# Nanobody mutations against a bacterial ribonuclease HI family protein

Target, a bacterial ribonuclease HI family protein: MEEVKVFVDGTSKGNPGKASYGFLIYDKYGKILKKNGGRIGITTNNVAEYIALIMGVIGCLEFKPKRLKIYSDSQLLVKQMKGEFKIKDEWLKRLYLIVSKLLESFEKFEIYHISREENKEADKIANSFIENNLF

Starting nanobody (each chain numbered sequentially): EVQLVESGGGLVQAGGSLRLSCAASGFSVSGHLSTWYRQAPGKEREWVAAIFGDGDTLYADSVKGRFTISRDNSKNTVYLQMNSLKPEDTAVYYCNVLYREGPDSFTRYWGQGTQVTVSS

Co-folded model of the target and the binder:
Amino acid sequence: MEEVKVFVDGTSKGNPGKASYGFLIYDKYGKILKKNGGRIGITTNNVAEYIALIMGVIGCLEFKPKRLKIYSDSQLLVKQMKGEFKIKDEWLKRLYLIVSKLLESFEKFEIYHISREENKEADKIANSFIENNLF
Amino acid sequence: EVQLVESGGGLVQAGGSLRLSCAASGFSVSGHLSTWYRQAPGKEREWVAAIFGDGDTLYADSVKGRFTISRDNSKNTVYLQMNSLKPEDTAVYYCNVLYREGPDSFTRYWGQGTQVTVSS
């Protein structure tokens, strides 16, 4: 496959709070290839965003694209993945290394910061997994 | 034109030391995440050590205190100093650089690997 686009969103109710992730994977023509999400448990918003990225990238592995395009509405995550923001939190550093290892399966990747409005479908998936008290 | 070349592997007795080098050409290692991985026969590749673009380091528990990753920007080279080597450190060691080629674009470069064999 030539190109795959993945939109990721992590959300939490409180920081920390009950958290979930969601992602959608499209081909270069905008056809949905995969969408999924899940519960994370109690964590921070930043951890939820990284877990969403990890799970989204895992979802892309089966398509073996030549290029992976990643879209996130988290400025912190995008800037940290670009090396523009320092990662000081030791647990976020570990999550970053997990993402980096997963991205080894792709010769090239691009990462973009998008607005929440542009990421509303991934957000909708993430929110659908916050259960019970929940939302 | 773009290359990463590992060197410094070889045969060493347990308790000994080796220094691995990962020399880059065609791009700069400065400011980029560099990582050492290793793969023993019949095992999956595992990460060993990382040096972030800002110079911060992180180590796998199995090598912490024995291995040191470093970067010399003037020589465009990443190093792995391996001390107190054990037979379980026997593996092919690979370096990897996550290179930022554009505002939003990243390319991952791999070396060919260098064999490290630790005899008891």
């Amino acid at each position: 496959m030539e190109e795959v686009k993945v939109f990721v969103d992590g959300t939490s109710k409180g920081n920390p709070g009950k958290a979930s992730y969601g992602f959608l994977i499209y081909d270069k023509y905008g056809k949905i290839l995969k969408k999924n999400g899940g519960r994370i448990g109690i964590t921070t918003n930043n951890v939820a965003e990284y877990i969403a990225l990890i799970m989204g990238v895992i979802g892309c592995l089966e398509f073996k694209p030549k290029r992976l395009k990643i879209y996130s509405d988290s400025q912190l995550l995008v800037k940290q993945m670009k090396g523009e923001f320092k990662i000081k939190d030791e647990w976020l550093k570990r999550l970053y290394l997990i993402v980096s290892k997963l991205l080894e399966s792709f010769e090239k990747f691009e990462i973009y910061h998008i607005s929440r409005e542009e990421n509303k479908e991934a957000d909708k998936i993430a929110n659908s997994f916050i259960e019970n008290n929940l939302f | 034109e773009v290359q990463l070349v590992e060197s410094g592997g070889g045969l060493v007795q347990a308790g000994g030391s080796l220094r691995l080098s990962c020399a880059a050409s065609g791009f700069s290692v400065s400011g980029h995440l560099s990582t050492w991985y290793r793969q023993a026969p019949g095992k999956e590749r595992e990460w060993v050590a990382a040096i972030f673009g800002d110079g911060d380091t992180l180590y796998a528990d199995s090598v912490k205190g024995r291995f040191t990753i470093s970067r010399d920007n003037s020589k465009n080279t990443v190093y792995l100093q391996m001390n107190s080597l054990k037979p379980e450190d026997t593996a092919v060691y690979y370096c990897n650089v996550l290179y930022r080629e554009g505002p939003d674009s990243f390319t991952r470069y791999w070396g060919q690997g260098t064999q490290v064999t630790v005899s008891s």

The structures and binding effects described here are a model's plausible estimates, and none has been measured.

## R100→K

The starting nanobody is the first baseline. Its CDR3 residue R100 forms a salt bridge with target E84 and lies against the like-charged target K82. R100→K is computed to be unfavorable. The model cannot place the mutant reliably, but the result suggests that positive charge alone is insufficient: arginine's reach and broad guanidinium group may matter.

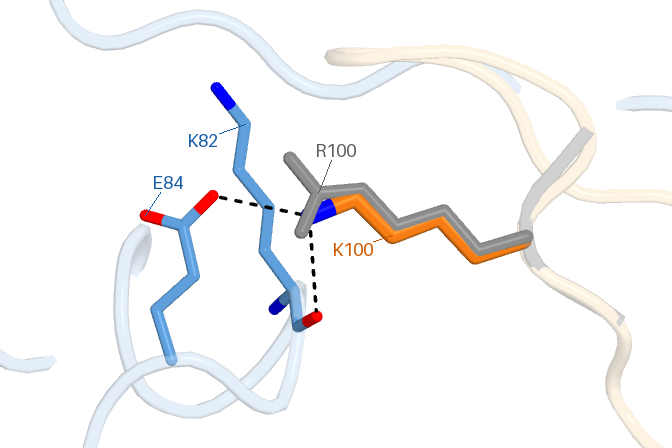
R100→K beside target K82 and E84, with the old side chain gray, the new one orange and target residues blue. Only one of the repeated predictions is pictured each time, with dashes for its possible hydrogen bonds; some don't hold up in repeat predictions, and the text doesn't count them.

## S105→T

S105, in CDR3, rests against target E110, a strand residue. With S105→T, predicted binding is essentially unchanged, and the baseline stays. Threonine touches target K108 as well as E110, so there seems to be room for its methyl group but little to gain.

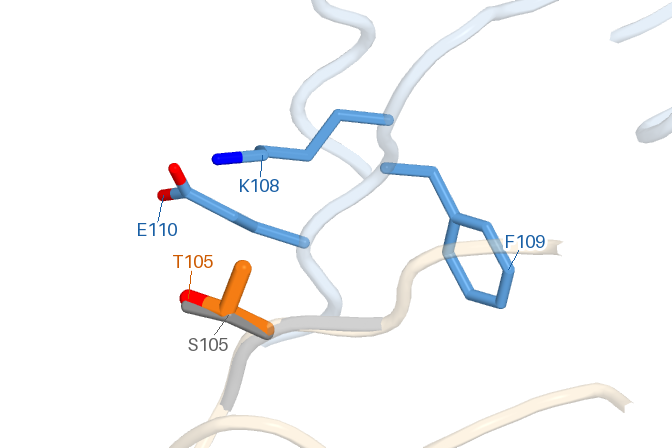
S105→T with target K108, F109 and E110.

## L58→P/R100→S/F106→Y

In CDR2, L58 contacts the target helix at R94 and L97. In CDR3, R100 pairs with target E84, while F106 contacts target K82, F109 and I111 and hydrogen bonds to F109 through the backbone. This design underperforms in silico, and its docking is uncertain. Proline could distort CDR2, serine cannot form the salt bridge, and tyrosine adds a polar group, but their effects cannot be separated.

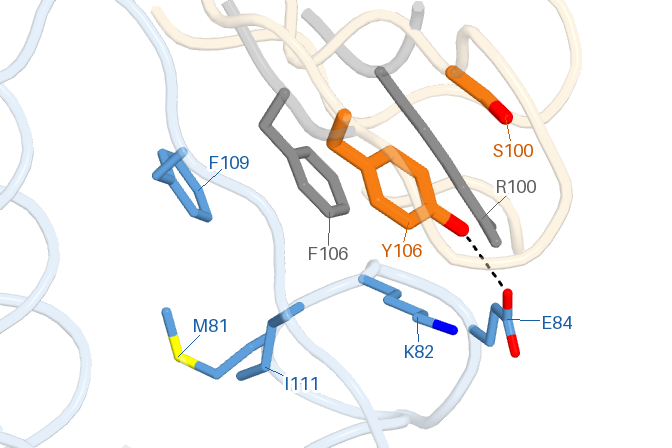
F106→Y and R100→S among target M81, K82, E84, F109 and I111.

## D104→Y

CDR3 residue D104 makes a salt bridge with target K82, a backbone hydrogen bond with I111 and a contact with Y112. D104→Y is predicted to diminish binding. No dependable complex emerges, possibly because tyrosine removes the charge that complements K82.

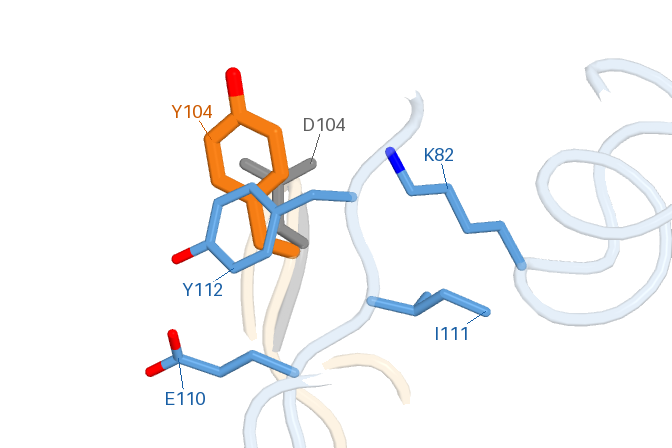
D104→Y near target K82, E110, I111 and Y112.

## T107→N

T107 in CDR3 only grazes target E107 and K108. The T107→N design is less likely to bind, by the model, which settles on no clear orientation. Such faint contacts do not explain the loss, although the β-branched threonine might help keep CDR3 extended.

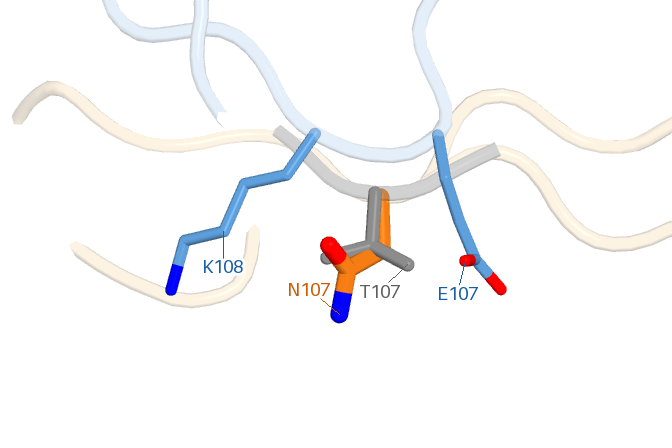
T107→N next to target E107 and K108.

## E101→Q

E101, also in CDR3, forms a salt bridge with target K108. The modelled interface deteriorates with E101→Q, and the binding mode becomes uncertain. Glutamine has nearly the same shape as glutamate, so the missing negative charge is the likely cause.

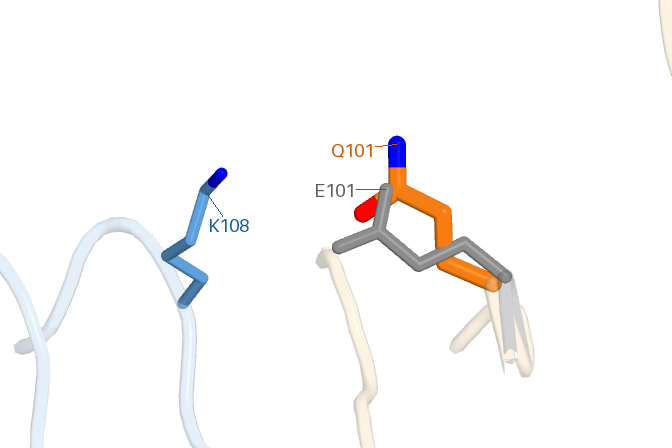
E101→Q opposite target K108.

## D104→T

This mutation puts a small polar residue in place of the CDR3 aspartate that engages target K82, I111 and Y112. D104→T is computed to be unfavorable and yields no reliable placement. Since both a large and a small neutral replacement fare worse, charge probably matters more here than size.

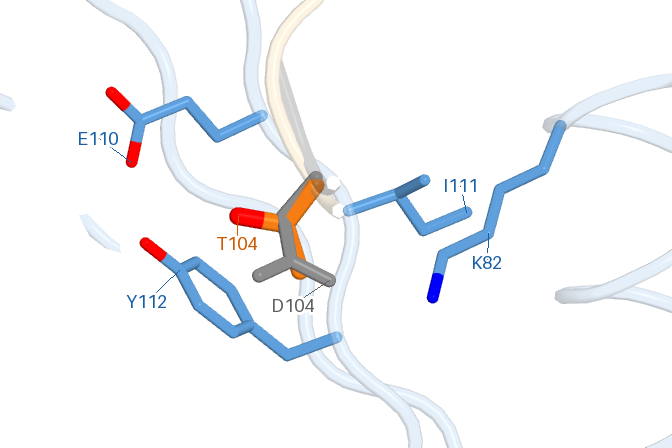
D104→T with target K82, E110, I111 and Y112.

## F106→N

Nanobody F106 lays its ring against target K82, F109 and I111. The model rates F106→N less likely to bind and leaves the complex poorly defined. A short, polar asparagine is presumably a poor match for this largely hydrophobic patch.

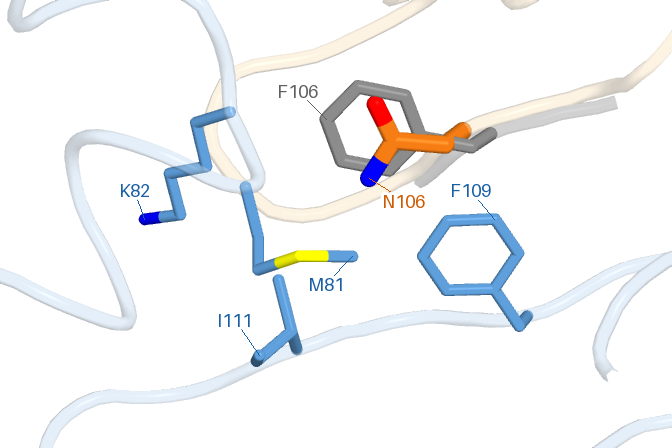
F106→N facing target M81, K82, F109 and I111.

## E101→W/S105→F/F106→M

These CDR3 mutations replace the partner of target K108, the serine beside target E110 and the ring against target F109. Together they are predicted to diminish binding, with no trustworthy docking. Losing the charge at 101 could be enough, given E101→Q, so the result says little about the other positions.

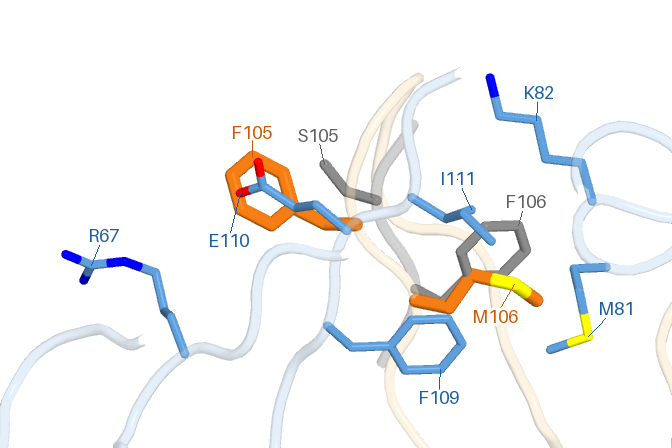
F106→M and S105→F laid onto the baseline's pose, near target K82, F109, E110 and I111.

## L33→F

L33, in CDR1, sits against Y96 and L97 of the target helix. L33→F outperforms the baseline in silico by a wide margin and replaces it. F33 contacts target Y96 and S100, and nanobody T107 gains a hydrogen bond to the backbone of target E107. Meanwhile, nanobody A50, F52 and L58 lose touch with target L97. The larger ring probably fills the space beside Y96 better and reseats the nanobody on the helix.

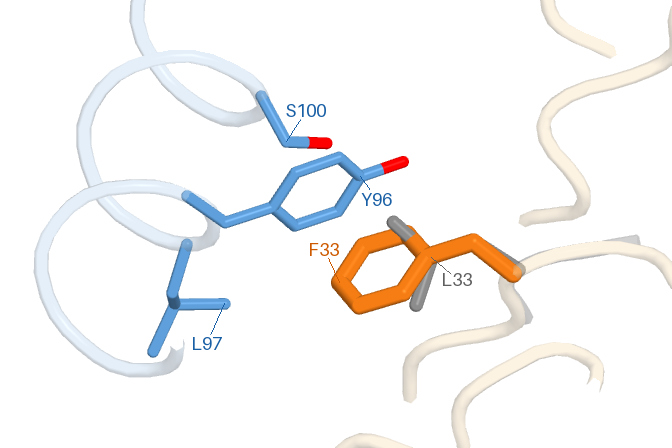
L33→F against target Y96, L97 and S100.

## F33→V/P103→D/S105→R

F33 contacts target Y96 and S100, whereas the CDR3 residues only brush the target, P103 at K82 and S105 at F109 and E110. The modelled interface deteriorates sharply, leaving no well-defined complex. Valine's small size is a plausible cause in light of L33→F, though the CDR3 mutations may contribute.

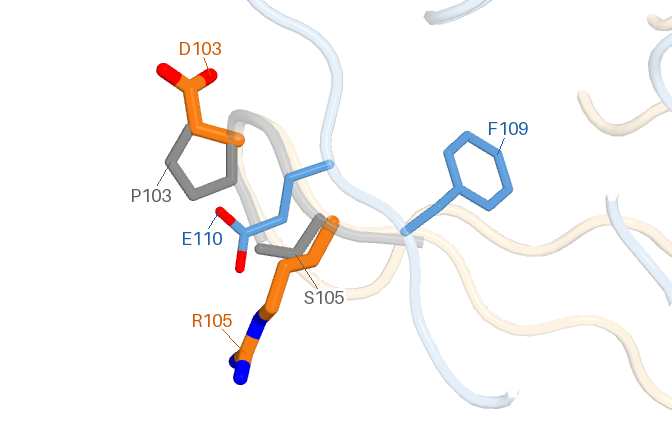
S105→R and P103→D, shown with target F109 and E110.

## F33→Y

F33→Y adds a hydroxyl to the CDR1 ring that lies against target Y96 and S100. This design underperforms in silico. Y33 keeps the same partners, and nanobody D104 gains a packing contact with target K82, so the contacts do not account for the decline. The hydroxyl may be costly to bury.

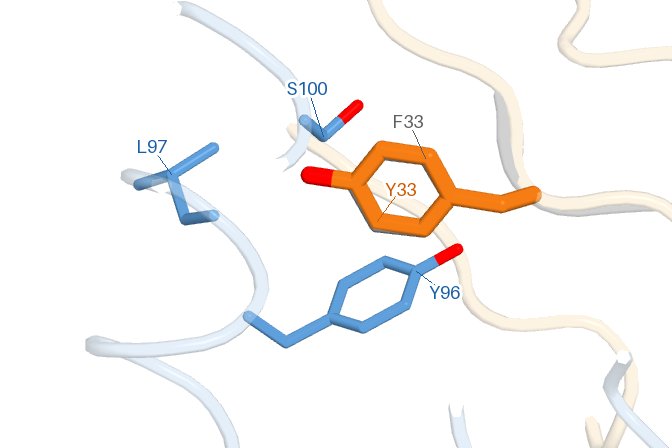
F33→Y beside target Y96, L97 and S100.

## F52→Y/D54→N/R100→E

In the baseline's CDR2, F52 contacts target I87, K93 and Y96, and D54 touches target K86. R100 in CDR3 pairs with target E84. The combination is computed to be strongly unfavorable, and its placement is unreliable. Glutamate at 100 would likely repel E84, but the CDR2 mutations cannot be excluded as causes.

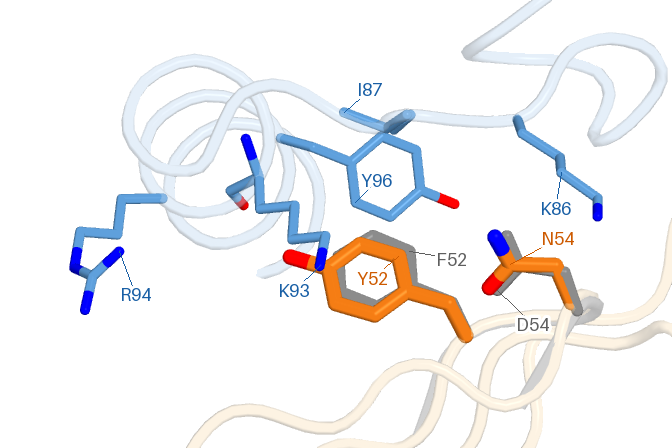
F52→Y and D54→N laid onto the baseline's pose, with target K86, I87, K93, R94 and Y96.

## R108→T

R108, late in CDR3, hydrogen bonds to the side chain and backbone of target S100 and rests on target E104. R108→T is predicted to boost binding and is carried into the baseline. T108 instead hydrogen bonds to the backbone of the target's F106. Nanobody F33 now reaches target L97, and R100 bonds to the backbone of target K82, while nanobody Y37 and T107 lose their contacts with target K101 and E107, respectively. Removing the long, charged arginine may let the surfaces settle together better.

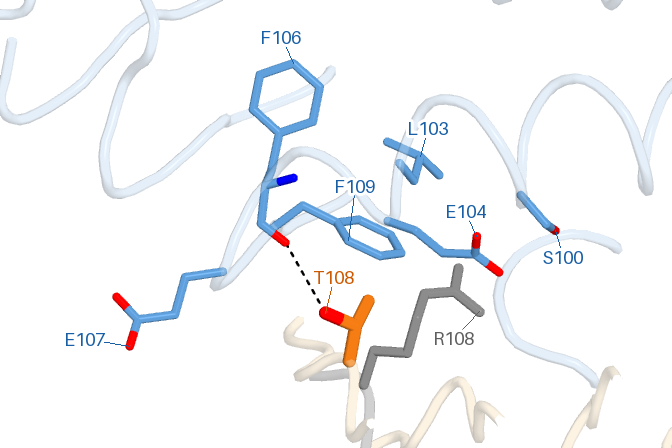
R108→T among target S100, L103, E104, F106, E107 and F109.

## D54→S/F106→M/T108→M

In this baseline, CDR2 residue D54 forms a salt bridge with target K86. In CDR3, F106 contacts target K82 and F109, and T108 bonds to the target backbone. The modelled interface improves, and all three mutations are kept.

S54 still touches target K86, without the salt bridge, and M106 preserves the ring's contacts and the backbone bond to target F109. M108 lies against target S100, L103 and E104. Framework R45 regains a salt bridge with target E104, while R100 loses its bond to the K82 backbone. Nonpolar packing by M108 may explain the gain, but no design isolates it.

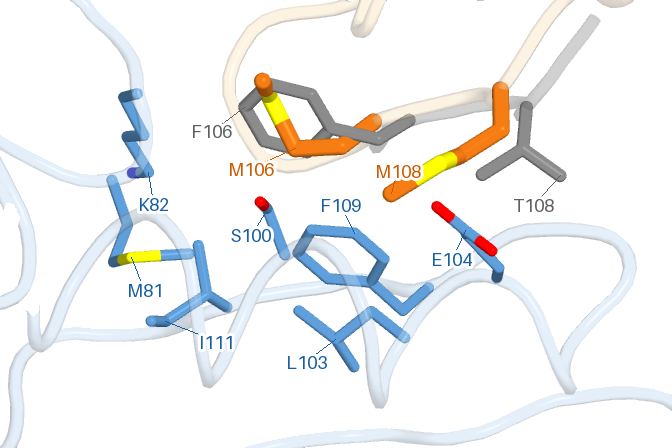
F106→M and T108→M with target K82, S100, L103, E104 and F109.

## Final design

The best design carries L33→F/D54→S/F106→M/R108→M. It has a confidently modelled interface and far outperforms the starting nanobody in silico.

Final sequence: EVQLVESGGGLVQAGGSLRLSCAASGFSVSGHFSTWYRQAPGKEREWVAAIFGSGDTLYADSVKGRFTISRDNSKNTVYLQMNSLKPEDTAVYYCNVLYREGPDSMTMYWGQGTQVTVSS

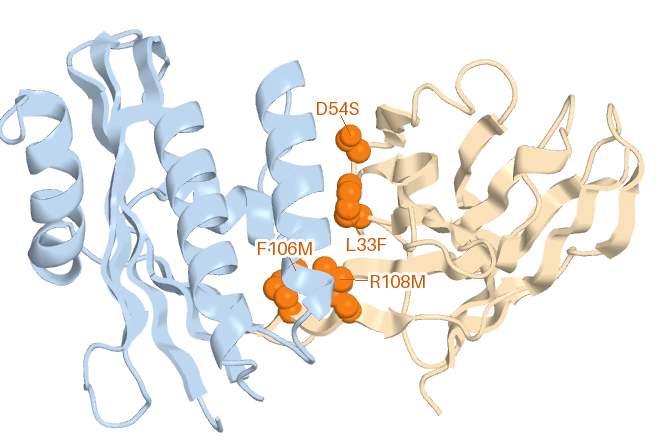
The final complex, with the target pale blue, the nanobody pale orange and side chains that differ from the start as orange spheres.

## What the predictions favor

On the target helix, the predictions favor phenylalanine at nanobody position 33, against Y96, L97 and S100, over leucine or tyrosine. Nanobody W47, F52 and L58 add nonpolar contacts along this helix, and framework Y37, R45 and W110 meet target E104, though none of these is tested alone. At position 108, uncharged threonine or methionine appears preferable to arginine.

In CDR3, the model favors keeping R100, E101 and D104 opposite target E84, K108 and K82, respectively. Position 106 appears to need a hydrophobic side chain, phenylalanine or methionine, with backbone bonds from 104 and 106 holding the loop to the target strand. Position 105 tolerates threonine, and the charge at 54 seems dispensable in the final combination. The predictions argue against neutralizing E101 or D104, exchanging R100 even for lysine, and placing asparagine at 106 or 107.